The starting design is an antibody Fv against bacterial thioredoxin. Its heavy chain gathers around a tryptophan on a target loop, while its light chain lies along a neighboring loop and helix.

Target sequence: METCIIRCSQCHTQNRIPVAKIASDPQCGKCKQAILSGPVNATGNNFEAFKQAGLPIVIDFWASWCGPCQQFAPTYSQVATELAGKAIFLKLDTEAEQQLAGQFQIRSIPTLMVLKAGKEQTRVAGALPANQFRQWLTQSGIA

Starting design: VH: QVQLVQSGAEVKKPGASVKVSCKAFGYTVKFYLTHWVRQAPGQGLEWVGWISPKRDYTNYAQKFQGRVTMTRDTSISTAYMELSRLRSDDTAVYYCARMDSDTFAFDIWGQGTMVTVSS VL: DIQMTQSPSSVSASVGDRVTIACRASESVDNNLNWYQQRPGKAPQLLIYAVSNLYSGVPSRFSGSGSGTDFTLTINSLQPEDFATYYCQQLDIFSSTFGGGTKLEIK

The predicted pose of the binder on its target:
Amino acid sequence: METCIIRCSQCHTQNRIPVAKIASDPQCGKCKQAILSGPVNATGNNFEAFKQAGLPIVIDFWASWCGPCQQFAPTYSQVATELAGKAIFLKLDTEAEQQLAGQFQIRSIPTLMVLKAGKEQTRVAGALPANQFRQWLTQSGIA
Amino acid sequence: QVQLVQSGAEVKKPGASVKVSCKAFGYTVKFYLTHWVRQAPGQGLEWVGWISPKRDYTNYAQKFQGRVTMTRDTSISTAYMELSRLRSDDTAVYYCARMDSDTFAFDIWGQGTMVTVSS
Amino acid sequence: DIQMTQSPSSVSASVGDRVTIACRASESVDNNLNWYQQRPGKAPQLLIYAVSNLYSGVPSRFSGSGSGTDFTLTINSLQPEDFATYYCQQLDIFSSTFGGGTKLEIK
Repeated sequence: METCIIRCSQCHTQNRIPVAKIASDPQCGKCKQAILSGPVNATGNNFEAFKQAGLPIVIDFWASWCGPCQQFAPTYSQVATELAGKAIFLKLDTEAEQQLAGQFQIRSIPTLMVLKAGKEQTRVAGALPANQFRQWLTQSGIA
Repeated sequence: QVQLVQSGAEVKKPGASVKVSCKAFGYTVKFYLTHWVRQAPGQGLEWVGWISPKRDYTNYAQKFQGRVTMTRDTSISTAYMELSRLRSDDTAVYYCARMDSDTFAFDIWGQGTMVTVSS
Repeated sequence: DIQMTQSPSSVSASVGDRVTIACRASESVDNNLNWYQQRPGKAPQLLIYAVSNLYSGVPSRFSGSGSGTDFTLTINSLQPEDFATYYCQQLDIFSSTFGGGTKLEIK
């Protein structure tokens, strides 16, 4: 059974999850909350598994040195919680995942991206206020 | 005021190494990458690489891969660039610069450190 | 690898003149294009970021324009302190490239 590592969105404990179960609302082994009830980290280990899960993927490309990224993080988390189960919300740390981020030709951060069936549908450079972010997701066929 | 203060000039022989320091004053270093740029006498600016302010991530220009190492000591707000196996064409002024995430530009530069490599 | 080509490599001008400096990227750099001024013996100083935004304290006689691959720095009504070398820079989250520089000399 193929598995991947996902840090719980709530308690950040690493969980080994069967790839086939990612879209089935997996529960954290430590805190018992839904692992995907908020944003989770995309890594080189788990990204392909998320692409195969059968849900739309939203990605926030960020880095710890990026002030605007930090200011946007609460908004991203809020909207991810509202739309849990309708899309998988990922955060991709461009410092930690330089090779993965490089595949998308990201030039500036924050950048938001929507993938469907493993293919990029749209991206926007910069942070969006919550209502604009919800509107952008709706235009992309999410919620 | 916000500033970057670099270590003093150095004279080295070919094959040696040099380590240049860059100390930050007047700002919270954890939100800024430190970049290094060099300038040979009479020449233009050449990007060397960056180091993250709080973690061990770096990225170096291909030309320097394998010869440059960037490190930091966060307890004294200081970044370092070490260049090994020096040769005469490494003679240059080496600058550190901070990258501001709002402008996405190098808004503060160190004063420069002259490194001379000669027999 | 993105290459940045500046032209001209040098220009002679008089106080009060208008000078235009061009910068061309080998591929699109979006709006990630900055301009720096370097006076002799000094570190570079930021002039313009994101193509056209003046950095704090930079006189309004400086302006930037362009998009994609072709960018311009314009200096209106040159002053004595403007005789320096000017560099364009592309900067993304992974790396950076500078143009070769344009030396602005007094005629």

All structures and effects described here come from computation, not from experiment. Numbering runs sequentially along each chain rather than by an antibody scheme. Binder residues are marked heavy or light, and the rest belong to the target.

Target W65 is surrounded by heavy L33, P53, M99, S101 and F104, along with light I93. To one side, heavy R55 forms salt bridges with target D93 and E95, while heavy W50, heavy T58 and light F94 meet target Q98. Light E27 and D92 pair with the charge of target R107. This design is the first baseline.

Trial 1 combines heavy Y57F and S101L. The tyrosine rests against target E95 and A96, and the serine touches W65 and C66 while hydrogen bonding to the G67 backbone. The variant is predicted to bind far less well than the baseline. It cannot be placed reliably on the target, so there are no new contacts to read. Each mutation removes a hydroxyl, and losing the serine's hydrogen bond may matter, but the two effects cannot be separated.

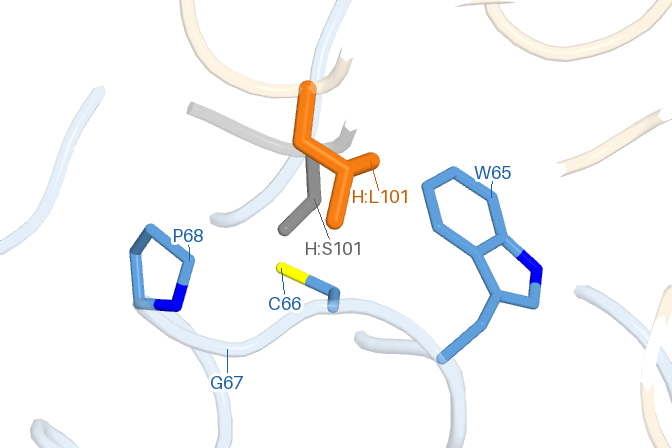
Heavy S101L, with the old side chain in gray, the new one in orange, and target W65, C66, G67 and P68 in blue. The close-ups each come from a single predicted structure, whose polar contacts are dashed; the text counts only contacts that most of the models share.

Trial 2 is light S28D, at a residue whose backbone hydrogen bonds to target R107. Built from the baseline, this variant is computed to be neither a stronger nor a weaker binder. The aspartate keeps the same bond, probably because a backbone contact depends little on the side chain. The serine stays.

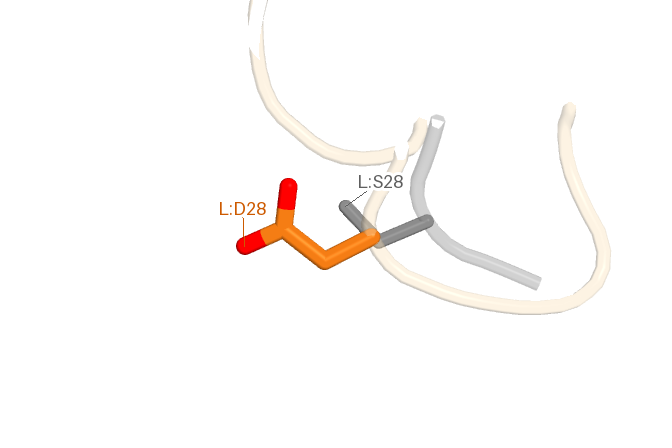
Light S28D, with no target residue near enough to be drawn.

Trial 3 pairs heavy Y57P with heavy D102L. The tyrosine lies on target E95 and A96, and the aspartate only grazes P68. In the prediction, the pair seems to hurt binding. The leucine settles against P68 and light N32 reaches R107, but the proline gives up A96, and heavy T58 loses its backbone hydrogen bond to Q98. Proline may distort that stretch of CDR-H2 enough to outweigh anything the leucine adds.

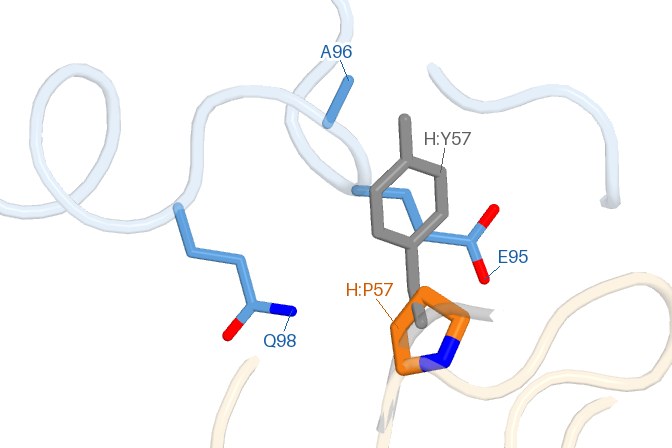
Heavy Y57P beside target E95, A96 and Q98.

Trial 4 is light F94N, replacing a ring that sits against Q98, A101 and G102 on a target helix. Predicted affinity comes out about level, so the baseline stands. The asparagine only skims that patch, and light I93 loses its backbone bond to R107 and its contact with S108. Meanwhile heavy K54 picks up S64 and heavy N59 picks up Q98, which may offset the losses.

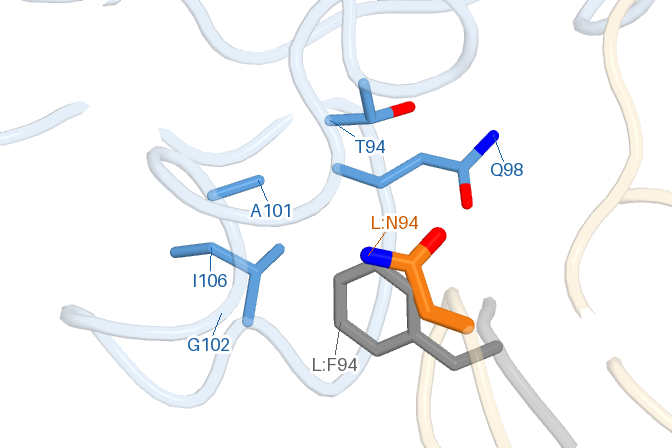
Light F94N with target T94, Q98, A101, G102 and I106.

Trial 5 makes heavy R55I and light D30R. The heavy arginine hydrogen bonds to target S64 and pairs with D93 and E95, while the light aspartate just brushes R107. Going by the model, these mutations probably impair binding. The isoleucine finds no lasting contact, and the new arginine sits near the positive charges of target R107 and R123. Lost attraction and added repulsion are both plausible causes.

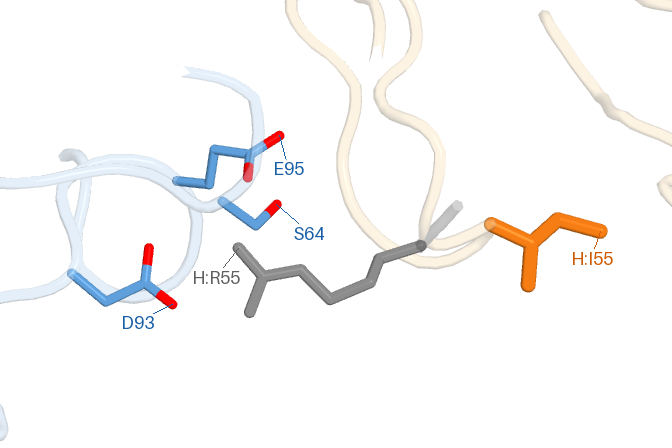
Heavy R55I near target S64, D93 and E95.

Trial 6 takes heavy R55F together with light N32V. The arginine has the same polar partners as before, and the asparagine lightly touches target R107 and S108. This combination is predicted to hurt binding. The phenylalanine only grazes E95 and the valine only grazes S108. Heavy W50 and T58 also let go of Q98, although contacts appear elsewhere with C66, G67 and R107. Both trials that remove heavy R55 fare worse, suggesting that its charge is useful in this baseline, but neither isolates it.

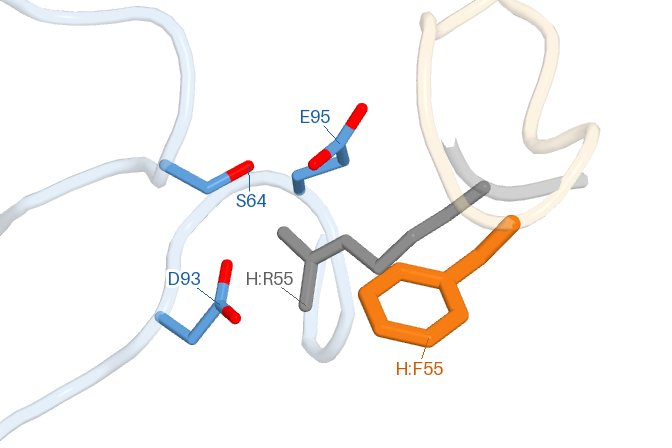
Heavy R55F near target S64, D93 and E95.

Trial 7 introduces heavy F31W and S101Y. The phenylalanine is at the fringe of target S64, W65 and Q70, and the serine contacts W65, C66 and the G67 backbone. The binder carrying both roughly matches the baseline in predicted binding and is not kept. The tryptophan leans on W65, while the tyrosine covers W65, C66 and P68 and hydrogen bonds to the I109 backbone. There is evidently room for a large residue here. The gains may be cancelled by the loss of the G67 bond and of the backbone bond between light I93 and R107.

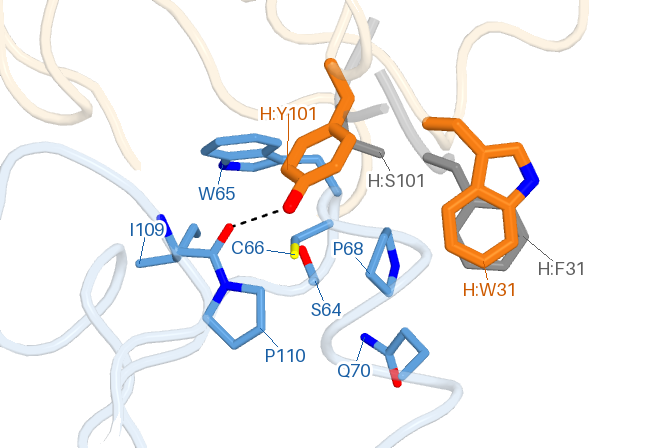
Heavy S101Y and F31W among target S64, W65, C66, P68, Q70, I109 and P110.

Trial 8 is light F94L, again at the ring facing target Q98, A101 and G102. The resulting variant is modelled as no stronger or weaker than the baseline. Leucine holds on to Q98 alone, and light I93 adds packing against R107. Since asparagine is also tolerated, the ring's wider coverage of the helix seems to contribute little. The phenylalanine remains.

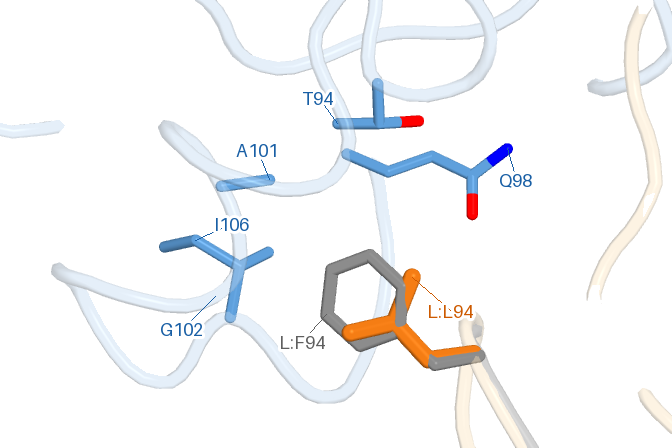
Light F94L with target T94, Q98, A101, G102 and I106.

Trial 9 combines heavy L33S and light I93V. Both original residues press on target W65. The isoleucine also touches T94, I106, S108 and I109, and its backbone bonds to that of R107. The computed result suggests a large loss of binding, and no dependable bound arrangement emerges. Shortening both side chains may leave W65 poorly enclosed, though either mutation could be mainly responsible.

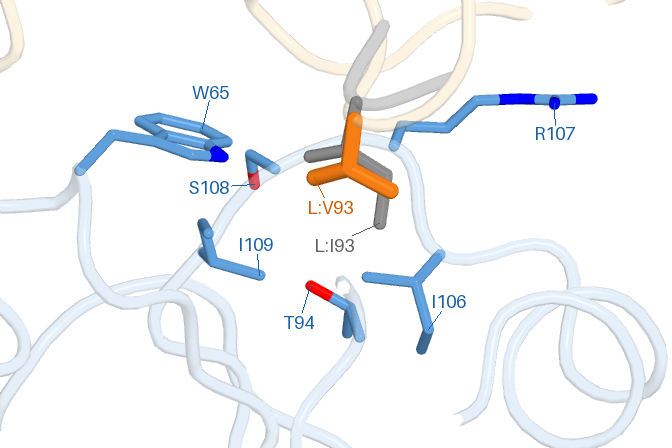
Light I93V with target W65, T94, I106, R107, S108 and I109.

Trial 10 makes heavy L33W and S52R. The leucine lies against target W65, and the serine hardly reaches E95. Predicted affinity drops steeply. The model settles on no trustworthy pose, so crowding from the larger side chains is only a guess. Placing an arginine near the acidic E95 is not enough to make this pair work.

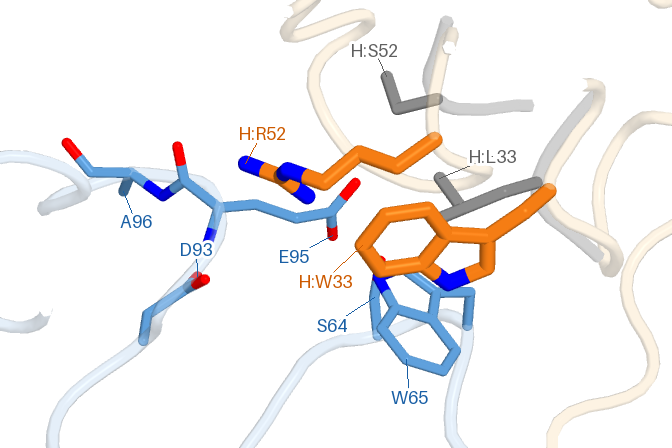
Heavy L33W and S52R, laid onto the earlier design's pose, with target S64, W65, D93, E95 and A96.

Trial 11 pairs heavy T34I with light V29I, at positions that make no consistent contact with the target. According to the prediction, they probably make no difference to binding. Neither isoleucine engages the target, which likely explains the result, and the only addition is light I93 resting against R107. Neither is carried forward.

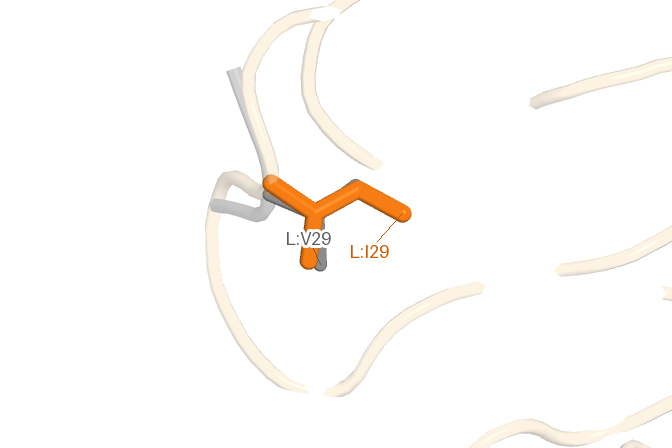
Light V29I, with no target residue close enough to appear.

Trial 12 brings in heavy L33P and M99L, both at residues that flank target W65. These are predicted to hurt binding badly, leaving no reliable complex to inspect. Proline removes a backbone NH and restricts the local conformation, which could disturb the pocket. Serine, tryptophan and proline at heavy 33 have all accompanied large losses, so the leucine's fit looks important, with the caveat that each came with another mutation.

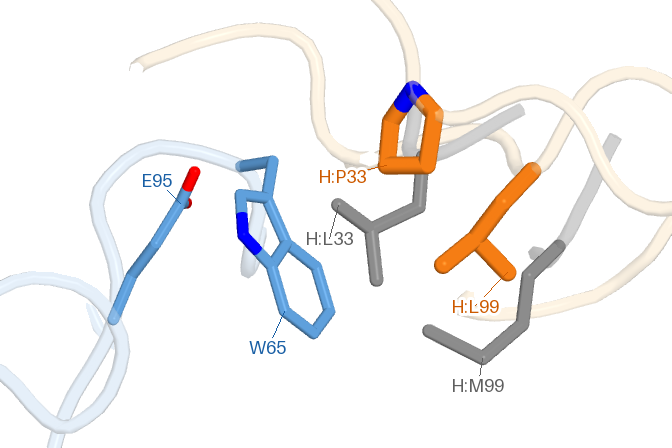
Heavy L33P and M99L beside target W65 and E95.

Trial 13 is heavy S52Y alone, at the serine on the edge of target E95. This binder performs about as well as the baseline in the model. The tyrosine hydrogen bonds to S64 and lies against W65, and contacts form elsewhere with C66, G67 and R107. However, heavy W50 leaves Q98 and heavy S101 leaves W65. It looks like an even exchange, and the baseline is unchanged.

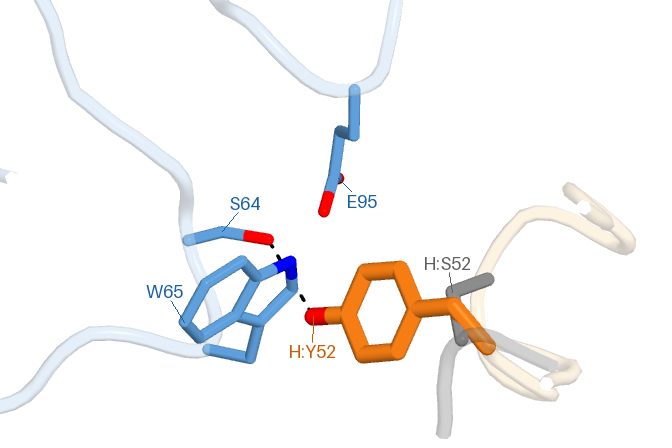
Heavy S52Y with target S64, W65 and E95.

Trial 14 is heavy D102W, at the CDR-H3 aspartate that grazes target P68. Compared with the baseline, the variant is predicted to be the stronger binder. The indole spreads over G67, P68 and Q71 on a target helix. Heavy F104 gains C66 and P68, while heavy S101 gives up W65 and gains a backbone-to-backbone bond with G67. A broad ring probably suits this glycine and proline surface better than a carboxylate that prefers water. Leucine also reaches P68 in trial 3, but it covers less and comes with heavy Y57P. Heavy D102W joins the baseline.

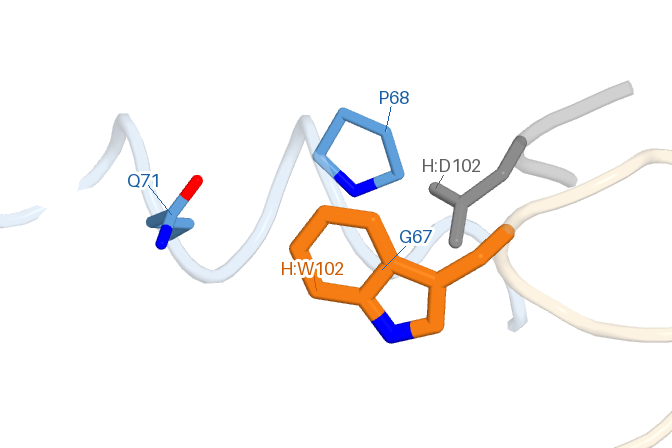
Heavy D102W against target G67, P68 and Q71.

Trial 15 adds heavy F104W and light D92A. In the current baseline, the phenylalanine touches target W65, C66 and P68, and the aspartate rests against R107. In the calculation, the pair seems to help binding a great deal. The tryptophan keeps W65 and contacts S108 and I109 in place of C66 and P68, and the alanine still touches R107. Heavy N59 gains a hydrogen bond to Q98, and heavy S101 packs against W65 and C66, though its backbone-to-backbone bond with G67 goes. Target R107 also loses its salt bridge to light E27 and its bond to light S28.

The larger ring may help by spanning the two target loops, and the alanine may let R107 settle differently against the light chain. Neither mutation is tested alone, so the credit belongs to the pair, and both enter the baseline.

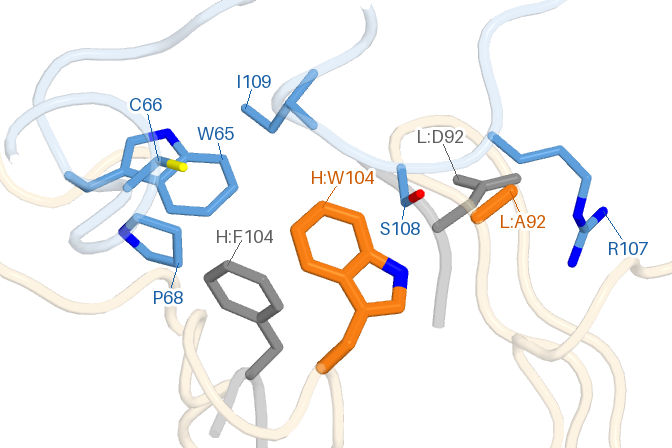
Heavy F104W and light D92A with target W65, C66, P68, R107, S108 and I109.

Trial 16 combines heavy M99F and light I93L. Both original residues touch target W65, and the isoleucine also meets I109 and shares a backbone hydrogen bond with R107. Predicted affinity is about even. The replacements preserve these contacts, and the leucine adds T94. Both positions seem to accept another hydrophobic side chain of similar bulk, but the mutations are not kept.

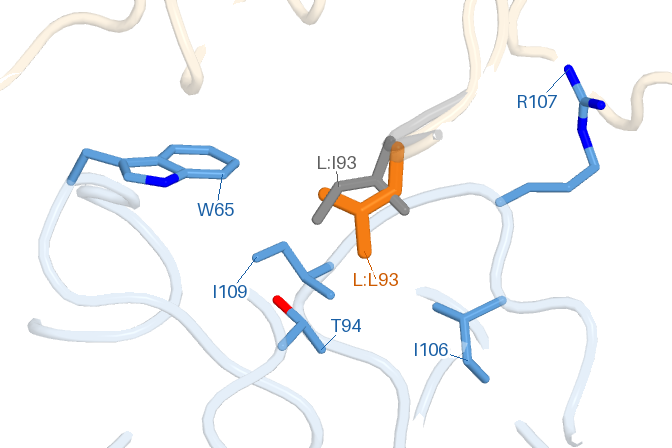
Light I93L with target W65, T94, I106, R107 and I109.

The best design overall carries heavy D102W, heavy F104W and light D92A. It is predicted to bind far better than the starting design, and its interface is modelled with confidence.

Final design: VH: QVQLVQSGAEVKKPGASVKVSCKAFGYTVKFYLTHWVRQAPGQGLEWVGWISPKRDYTNYAQKFQGRVTMTRDTSISTAYMELSRLRSDDTAVYYCARMDSWTWAFDIWGQGTMVTVSS VL: DIQMTQSPSSVSASVGDRVTIACRASESVDNNLNWYQQRPGKAPQLLIYAVSNLYSGVPSRFSGSGSGTDFTLTINSLQPEDFATYYCQQLAIFSSTFGGGTKLEIK

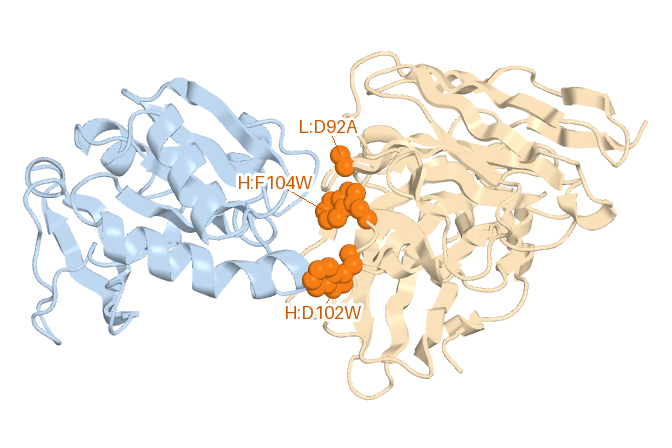
The whole final complex, with the target in pale blue, the binder in pale orange, and the side chains that differ from the start as orange spheres.

For this target, the predictions favor a hydrophobic enclosure around W65, built from heavy L33, P53, M99 and W104 and light I93, with heavy S101 bonding to the G67 backbone at its rim. They also favor large aromatics in CDR-H3: tryptophan at heavy 102 to cover G67, P68 and Q71, and tryptophan at heavy 104, together with alanine at light 92, to reach from W65 to S108 and I109.

Around that core, hydrogen bonds and packing hold the edges. Heavy S52 and Y57 meet E95, and heavy W50, T58 and N59 meet Q98. Target R107 is held by light V29, N32, Q90, A92 and I93, so it does not appear to need an acidic partner. Heavy R55 is worth keeping as a precaution, although it is no longer among the final contacts. Light 28 and 94 tolerate the replacements tried, and extra contacts alone do not guarantee a predicted gain.

The changes to avoid all come from paired mutations, so treat them as cautions. The predictions disfavor replacing heavy L33, shrinking side chains on both sides of W65, combining heavy Y57F with S101L, putting proline at heavy 57, and placing a positive charge beside target R107 and R123.